Designing a minibinder against a Bacteroidota anti-sigma factor antagonist

Target sequence: MIFTYKSNSKDTVNVYSLRGELISKDQAAPLLEEVDTAISKNSTKILLNLSDLKYMNSSGLNVIINILTRARKAGGDLAICCVNKKINELLVITKLNSVFNVCDDEEKAVKLLSQ

Starting binder: QSRGERYIRRLIDVVEDRVKEMTPDEAEAIAELVAFELEDYNLRKYKDRMREVVKGASPEVRRIFEEALAKV

Modelled complex:
Amino acid sequence: MIFTYKSNSKDTVNVYSLRGELISKDQAAPLLEEVDTAISKNSTKILLNLSDLKYMNSSGLNVIINILTRARKAGGDLAICCVNKKINELLVITKLNSVFNVCDDEEKAVKLLSQ
Amino acid sequence: QSRGERYIRRLIDVVEDRVKEMTPDEAEAIAELVAFELEDYNLRKYKDRMREVVKGASPEVRRIFEEALAKV
Repeated sequence: MIFTYKSNSKDTVNVYSLRGELISKDQAAPLLEEVDTAISKNSTKILLNLSDLKYMNSSGLNVIINILTRARKAGGDLAICCVNKKINELLVITKLNSVFNVCDDEEKAVKLLSQ
Repeated sequence: QSRGERYIRRLIDVVEDRVKEMTPDEAEAIAELVAFELEDYNLRKYKDRMREVVKGASPEVRRIFEEALAKV
């Protein structure tokens, strides 16, 4: 299964744009390492843009929970945006839509994280 | 403070809903977040509530949560 990501920044927010299918934690190991590196440089506001992420399962949700925890422990936070209908349904059935900061688009997510 | 309390209640609801089907990998991820959110002195009262919720888990998942909660 193919999973890739691109990183950039927008204001003080580290943005990771996820692509493909996230179905195992092994796929996300480079992403988690990059998040840890960003946190070590006091870049603790993390946005995951899921606009090109076609699918994820419970392992993918666990990756997101891990990133959220790392960000919050460092005094920052995580938001996700641009979830598709299938991923939104996964968030609703697991009730993680009440736990994650879910925004419609990147602009709203950056604004939320910059508050 | 009130934001953190609403948040931990949402986490408890998530765990309660999924505890019987939760894998050890899911438990590791969620228990770490739960323990972090409970370390606030105003939220430690939810520690016993979480212990009750995880009694329905497999022995391994319950052990994972109990270990995380012991640090709170």

Every structure and change in binding described here is a computer's prediction, with no measurement behind it.

Trial 1. Problem: With the starting binder as the baseline, what do E26→Y and L33→Y do in its helix 2? Solution: Predicted affinity holds about level, so the baseline stays. Binder position 26 trades target N62 for the hydrophobic I65 and L96, while Y33 adds target L68 and R72 to the leucine's contact with T69. Binder Y7 gains contacts with target L68 and D77 but loses its hydrogen bond to the V99 backbone. The rings fit, with no net benefit.

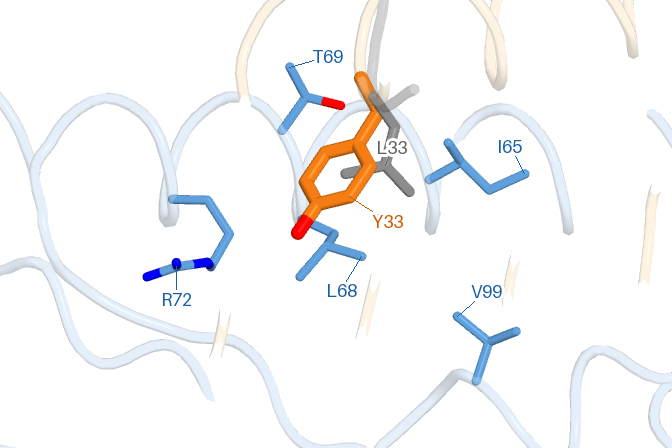
L33→Y near target L68, T69 and R72, with the old side chain gray, the new one orange and target residues blue. Each close-up shows one of several predicted models, with close polar atoms joined by dashes; only those that persist from model to model count as bonds in the text.

Trial 2. Problem: How does L11→Y, in helix 1, fare? Solution: It falls far behind in the prediction and is dropped. Binder L11 rests against target V99, whereas the tyrosine variant cannot be placed reliably on the target. A large ring with a polar tip may be a poor match for this nonpolar spot.

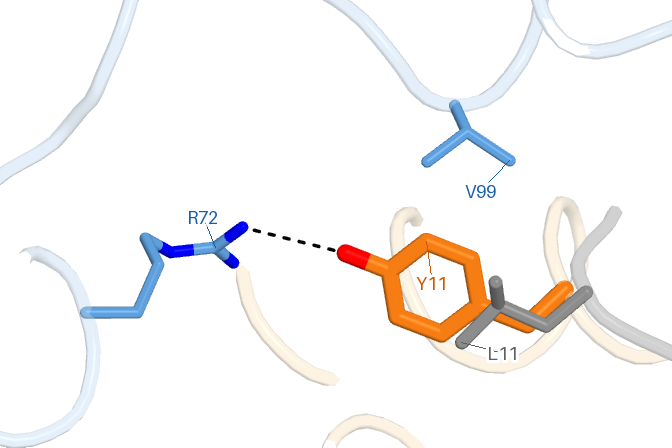
L11→Y with target R72 and V99.

Trial 3. Problem: What follows from V14→L in helix 1 together with L33→G in helix 2? Solution: Predicted affinity decreases, and neither is kept. Binder L14 adds target V99 to the valine's contacts with K95 and L96, but G33 only grazes T69, and binder Y7 loses its bond to the V99 backbone. Glycine removes packing surface and tends to loosen helices, making it a plausible, though unproven, cause.

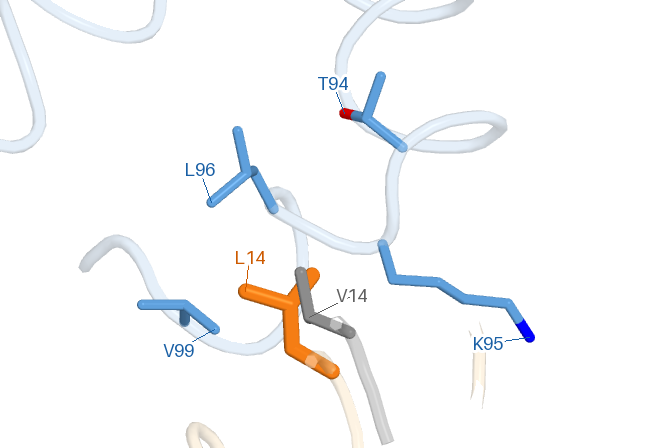
V14→L with target K95, L96 and V99.

Trial 4. Problem: How does helix 2 respond to two glutamines, I30→Q and F36→Q? Solution: The calculation disfavors the pair, leaving the baseline in place. Binder position 30 nearly loses touch with target I65. Q36 keeps target K73 and exchanges R72 for T69, hydrogen-bonding to its backbone, while binder E32 loses its salt bridge to K73. The new bond apparently cannot repay these losses.

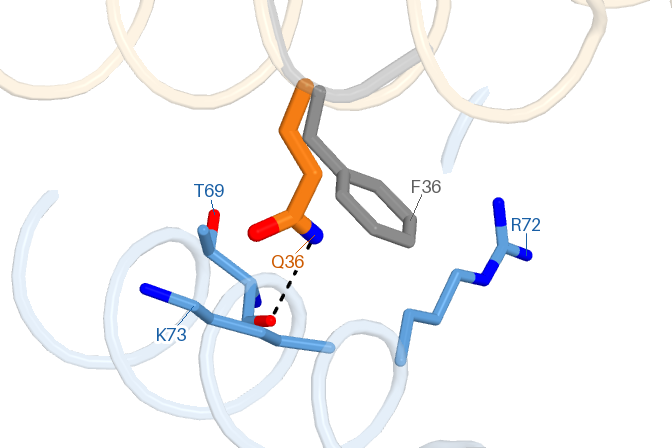
F36→Q with target T69, R72 and K73.

Trial 5. Problem: What about R18→P in helix 1 with F36→N in helix 2? Solution: The pair is strongly disfavored by the calculation and is discarded. In the baseline, binder R18 lies against target T94, and F36 against R72 and K73; the variant has no trustworthy binding arrangement. Proline disrupts helical hydrogen bonding and asparagine offers little nonpolar surface, so either could contribute.

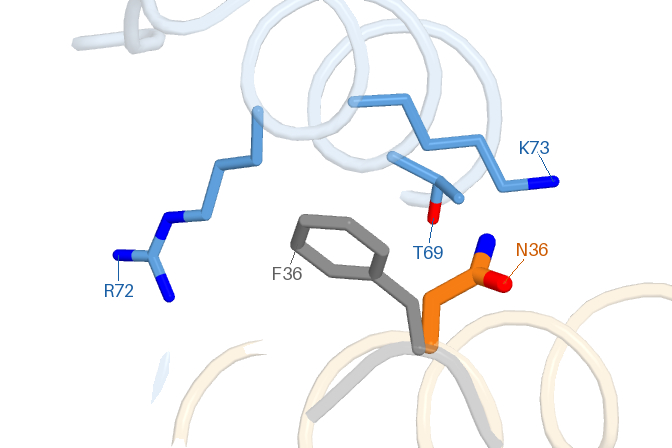
F36→N, laid onto the baseline's pose, with target T69, R72 and K73.

Trial 6. Problem: What happens with two leucines, F36→L in helix 2 and Y41→L in helix 3? Solution: This design comes out ahead in the prediction and becomes the baseline. Like the phenylalanine, binder L36 lies against target R72 and K73, whose long carbon stems can accommodate a nonpolar neighbor. Position 41 has no lasting target contact either way, and the salt bridge from binder E32 to target K73 disappears. These contacts neither explain the gain nor show which substitution supplies it.

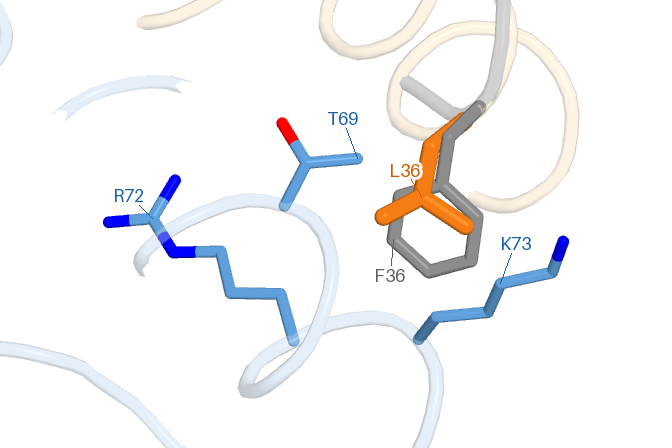
F36→L with target T69, R72 and K73.

Trial 7. Problem: What does the bulkier side chain of A29→L do in helix 2? Solution: Predicted affinity decreases sharply, so alanine stays. Binder A29 nestles against target N62 and I65. Leucine keeps N62 but swaps hydrophobic I65 for polar N66, suggesting that only a small side chain fits where the helices meet.

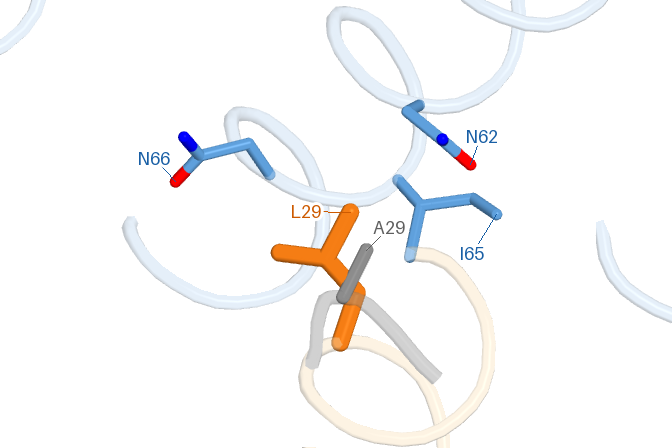
A29→L with target N62, I65 and N66.

Trial 8. Problem: Y7→F removes a hydroxyl from helix 1; what is the result? Solution: Predicted affinity increases, and F7 joins the baseline. The binder's tyrosine hydrogen-bonds to target R72 and the V99 backbone. Phenylalanine gives up both bonds, keeps the packing on those residues and adds target L68, while binder R3 regains a salt bridge to D77. Burying a hydroxyl means stripping away its water, and here the bonds may not cover that cost.

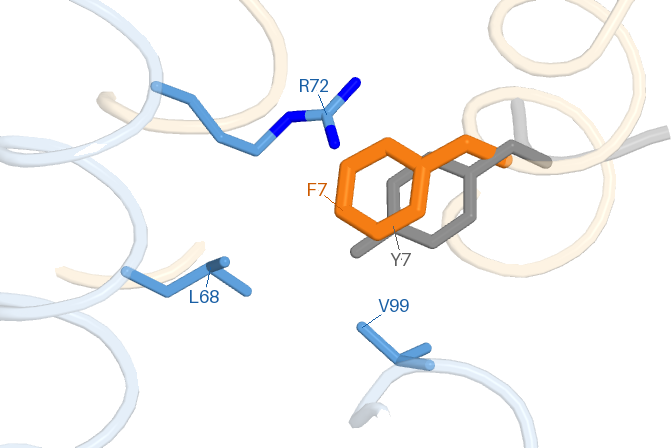
Y7→F with target L68, R72 and V99.

Trial 9. Problem: How much does the extra carbon of V14→I matter in helix 1? Solution: The prediction barely moves, and valine remains. Binder V14 now touches target K95, and isoleucine reaches L96 as well. Meanwhile, target I65 changes partners from binder I30 to L33. The packing seems rearranged more than improved.

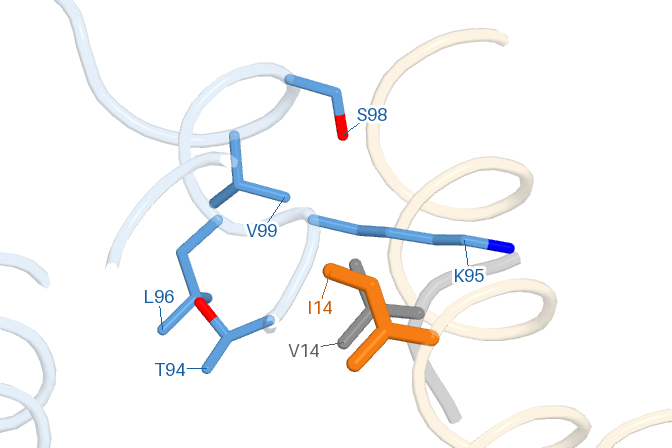
V14→I with target K95 and L96.

Trial 10. Problem: What comes of replacing two helix 1 arginines, R3→Q and R18→Y? Solution: The variant lands far behind in the prediction and is set aside. Binder Q3 loses the salt bridge to target D77, along with the arginine's proximity to like-charged R72. Y18 still meets target T94, but binder D17 loses its salt bridge to K95 and E26 leaves N62. New contacts from binder V14 and D25 apparently do not compensate, and the two substitutions' effects cannot be separated.

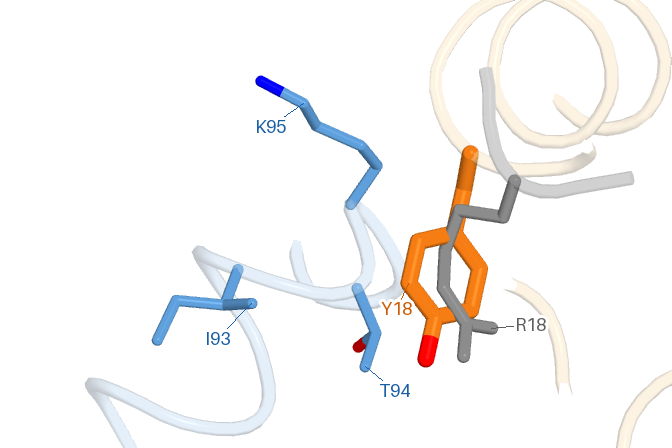
R18→Y with target I93, T94 and K95.

Trial 11. Problem: How does D25→S, which removes a charge from helix 2, compare? Solution: The calculation has no real preference, so aspartate stays. Binder D25 only brushes target N62, whereas serine hydrogen-bonds to it. Binder E26 loses its own contact with N62, so one interaction may simply replace another.

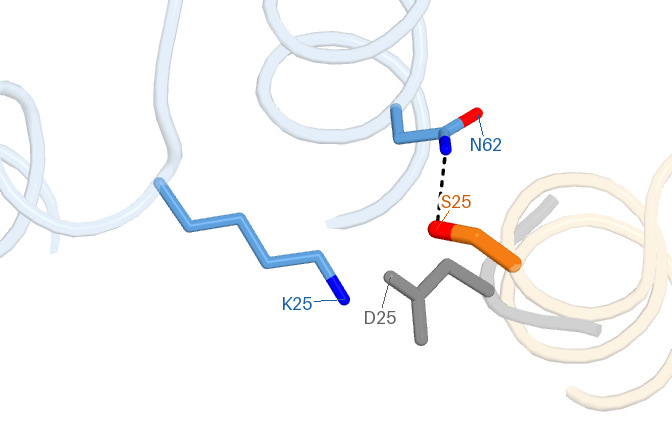
D25→S with target K25 and N62.

Trial 12. Problem: What do R10→K and R18→A do together in helix 1? Solution: Predicted affinity decreases steeply, and the baseline stands. Binder K10 settles against target S98, which the arginine only skims, but A18 is too short to reach T94. Losing that long side chain is a plausible cause, although the lysine could also be costly.

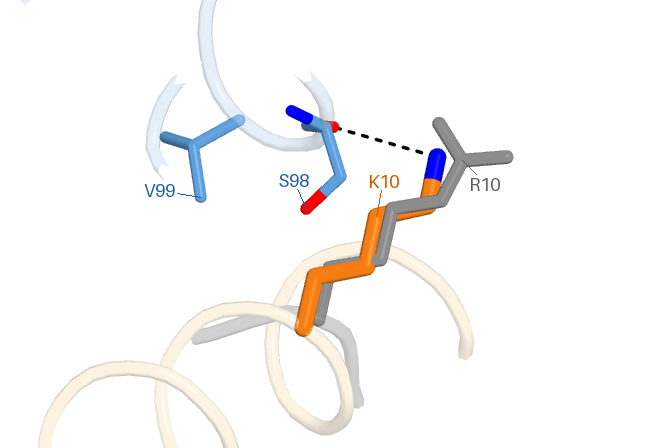
R10→K with target S98 and V99.

Trial 13. Problem: What if R10→K is instead paired with I30→T in helix 2? Solution: This pair is heavily disfavored by the calculation and is not kept. Binder K10 again meets target S98, while the smaller, more polar T30 scarcely reaches I65, echoing glutamine in trial 4. Lost hydrophobic packing could explain it, but lysine appears in two large declines and cannot be cleared.

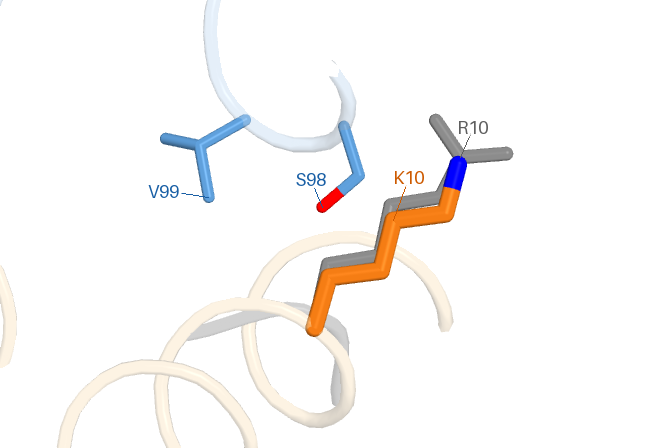
R10→K, from the pairing with I30→T, beside target S98 and V99.

Trial 14. Problem: How does L11→M, one nonpolar residue for another, fare in helix 1? Solution: Predicted affinity decreases greatly, so leucine remains. Binder M11 still touches target V99. Elsewhere, binder V14 gains target L96 and L33 gains I65, while R3 loses its bridge to D77. These shifts hardly explain so large a drop. Together with the tyrosine result, it suggests that leucine's compact, branched shape matters, perhaps to the binder's own fold.

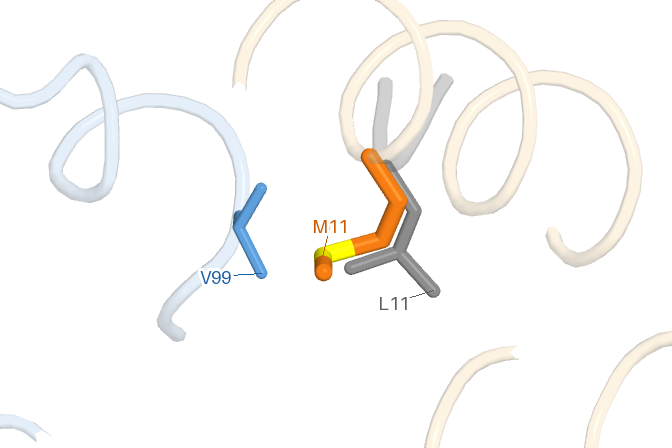
L11→M with target V99.

Trial 15. Problem: What happens when D25→E accompanies A29→L in helix 2? Solution: The pair comes out behind in the prediction, and both are dropped. Binder E25 makes only glancing contact with target K25 and N62, and L29 again exchanges I65 for N66. Binder E26, I30 and L36 lose target N62, I65 and T69 respectively, as though leucine pries the helix away. The baseline has changed since trial 7, so glutamate cannot be credited with the milder decline.

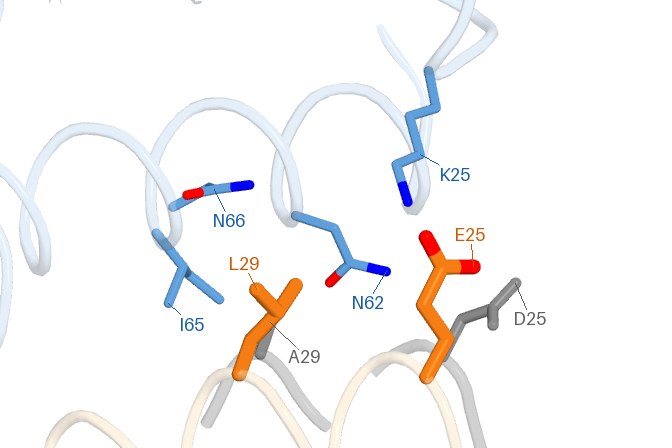
A29→L and D25→E with target K25, N62, I65 and N66.

Trial 16. Problem: What does R3→P do near the start of helix 1? Solution: The prediction is essentially unchanged, and the baseline keeps arginine. Binder P3 gives up both the attraction to target D77 and the repulsion from R72, which may roughly cancel; binder E26 also leaves N62. Proline is often tolerated in a helix's first turn. This result points toward R18→Y as the likelier cause of trial 10's decline, without proving it.

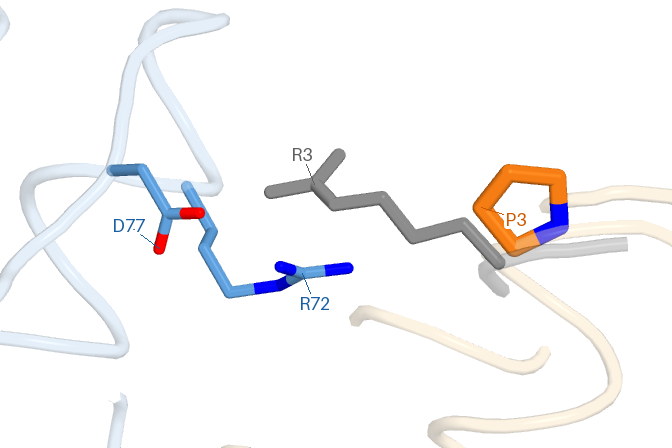
R3→P with target R72 and D77.

Trial 17. Problem: What is the effect of T23→S, in the loop before helix 2, with E26→I in that helix? Solution: The calculation favors this design, which becomes the baseline. Binder position 26 moves from target N62 to S58 and L61, and S23 comes just within reach of S58. Binder V14 gains target V99, and R18 gains K95 and a hydrogen bond to the I93 backbone, though E32 leaves T69. Putting a nonpolar side chain beside L61 plausibly helps, but neither substitution is tested alone.

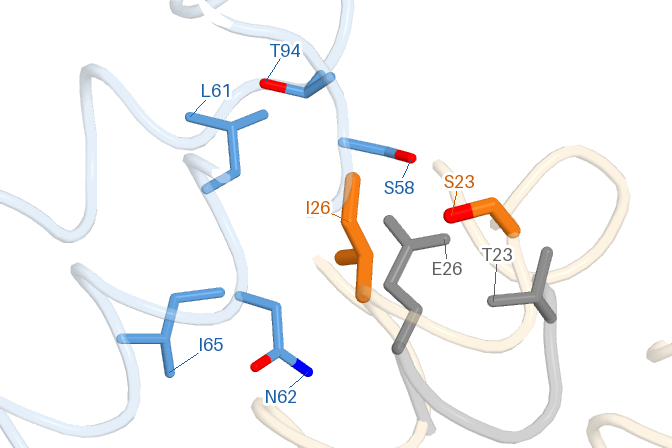
E26→I and T23→S with target S58, L61 and N62.

Trial 18. Problem: What follows from removing two negative charges, with D17→A in helix 1 and E28→F in helix 2? Solution: The prediction is about even, so neither is adopted. Binder A17 touches target K95 as the aspartate does, while F28 loses the salt bridge to K25 and finds no steady partner. Binder F7 picks up target L68, but R10, I26 and A29 each lose a contact. The K25 bridge seems dispensable, perhaps because water weakens exposed charge pairs.

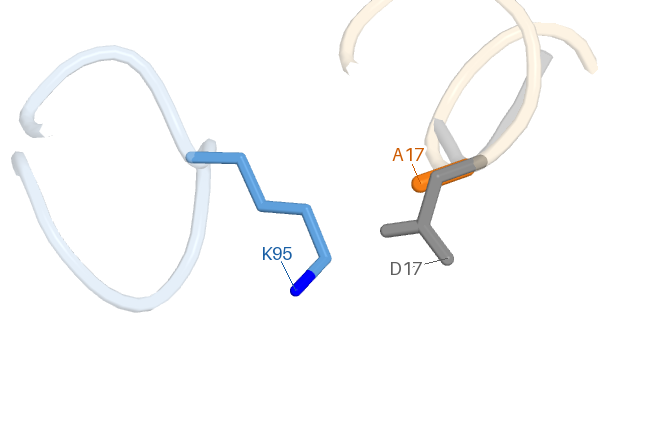
D17→A with target K95.

Trial 19. Problem: How does the large ring of I30→W fare in helix 2? Solution: It ends up far behind in the prediction, and isoleucine stays. Binder W30 keeps target I65 and adds L96, and E32 regains T69. However, binder R18 loses target K95 and its bond to the I93 backbone, and D25 loses a backbone hydrogen bond with N62. The ring's bulk probably disturbs its neighbors' fit.

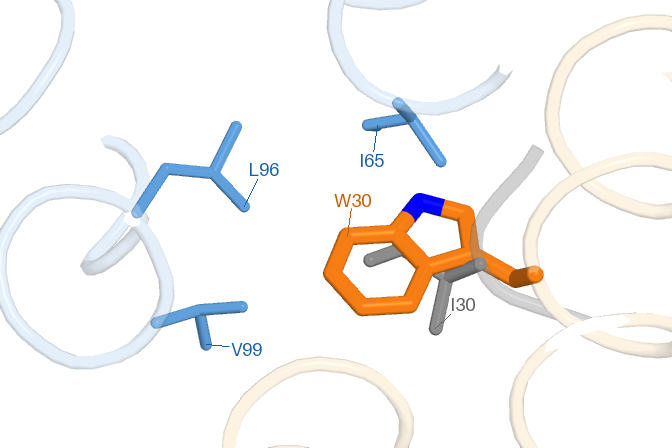
I30→W with target I65, L96 and V99.

The best design is the baseline from trial 17. It carries Y7→F, T23→S, E26→I, F36→L and Y41→L, has a confidently modelled interface, and comes out far ahead of the start in the prediction.

Final binder: QSRGERFIRRLIDVVEDRVKEMSPDIAEAIAELVALELEDLNLRKYKDRMREVVKGASPEVRRIFEEALAKV

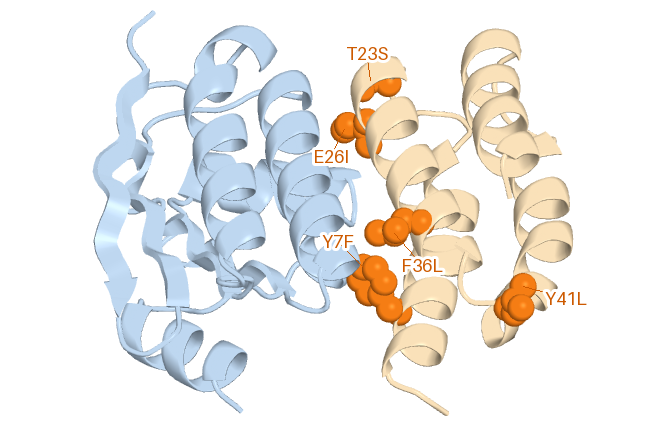
The final complex, with the target pale blue, the binder pale orange and side chains that differ from the start as orange spheres.

For this target, the predictions favor two binder helices presenting nonpolar side chains of well-matched size. On helix 1, they favor phenylalanine at 7 against target R72 and V99, leucine at 11 against V99, and valine or isoleucine at 14 beside K95. Arginine is the safest choice at 18, reaching target I93 through K95, and at 10, by S98, although both are changed only in pairs.

On helix 2, the predictions favor a small residue at 29 against target N62 and I65, and isoleucine at 30 against I65. Isoleucine at 26, by target S58 and L61, and leucine at 36, by T69, R72 and K73, each arrive as half of a favored pair. Binder L33 covers target L68 and T69, and E37 forms an untested salt bridge with R72. The charges at binder positions 3, 17, 25 and 28 appear replaceable.

The predictions argue against tyrosine or methionine at binder position 11, leucine at 29 and tryptophan at 30. With less certainty, they also discourage proline, alanine or tyrosine at 18, lysine at 10, glycine at 33 and polar residues at 30 or 36.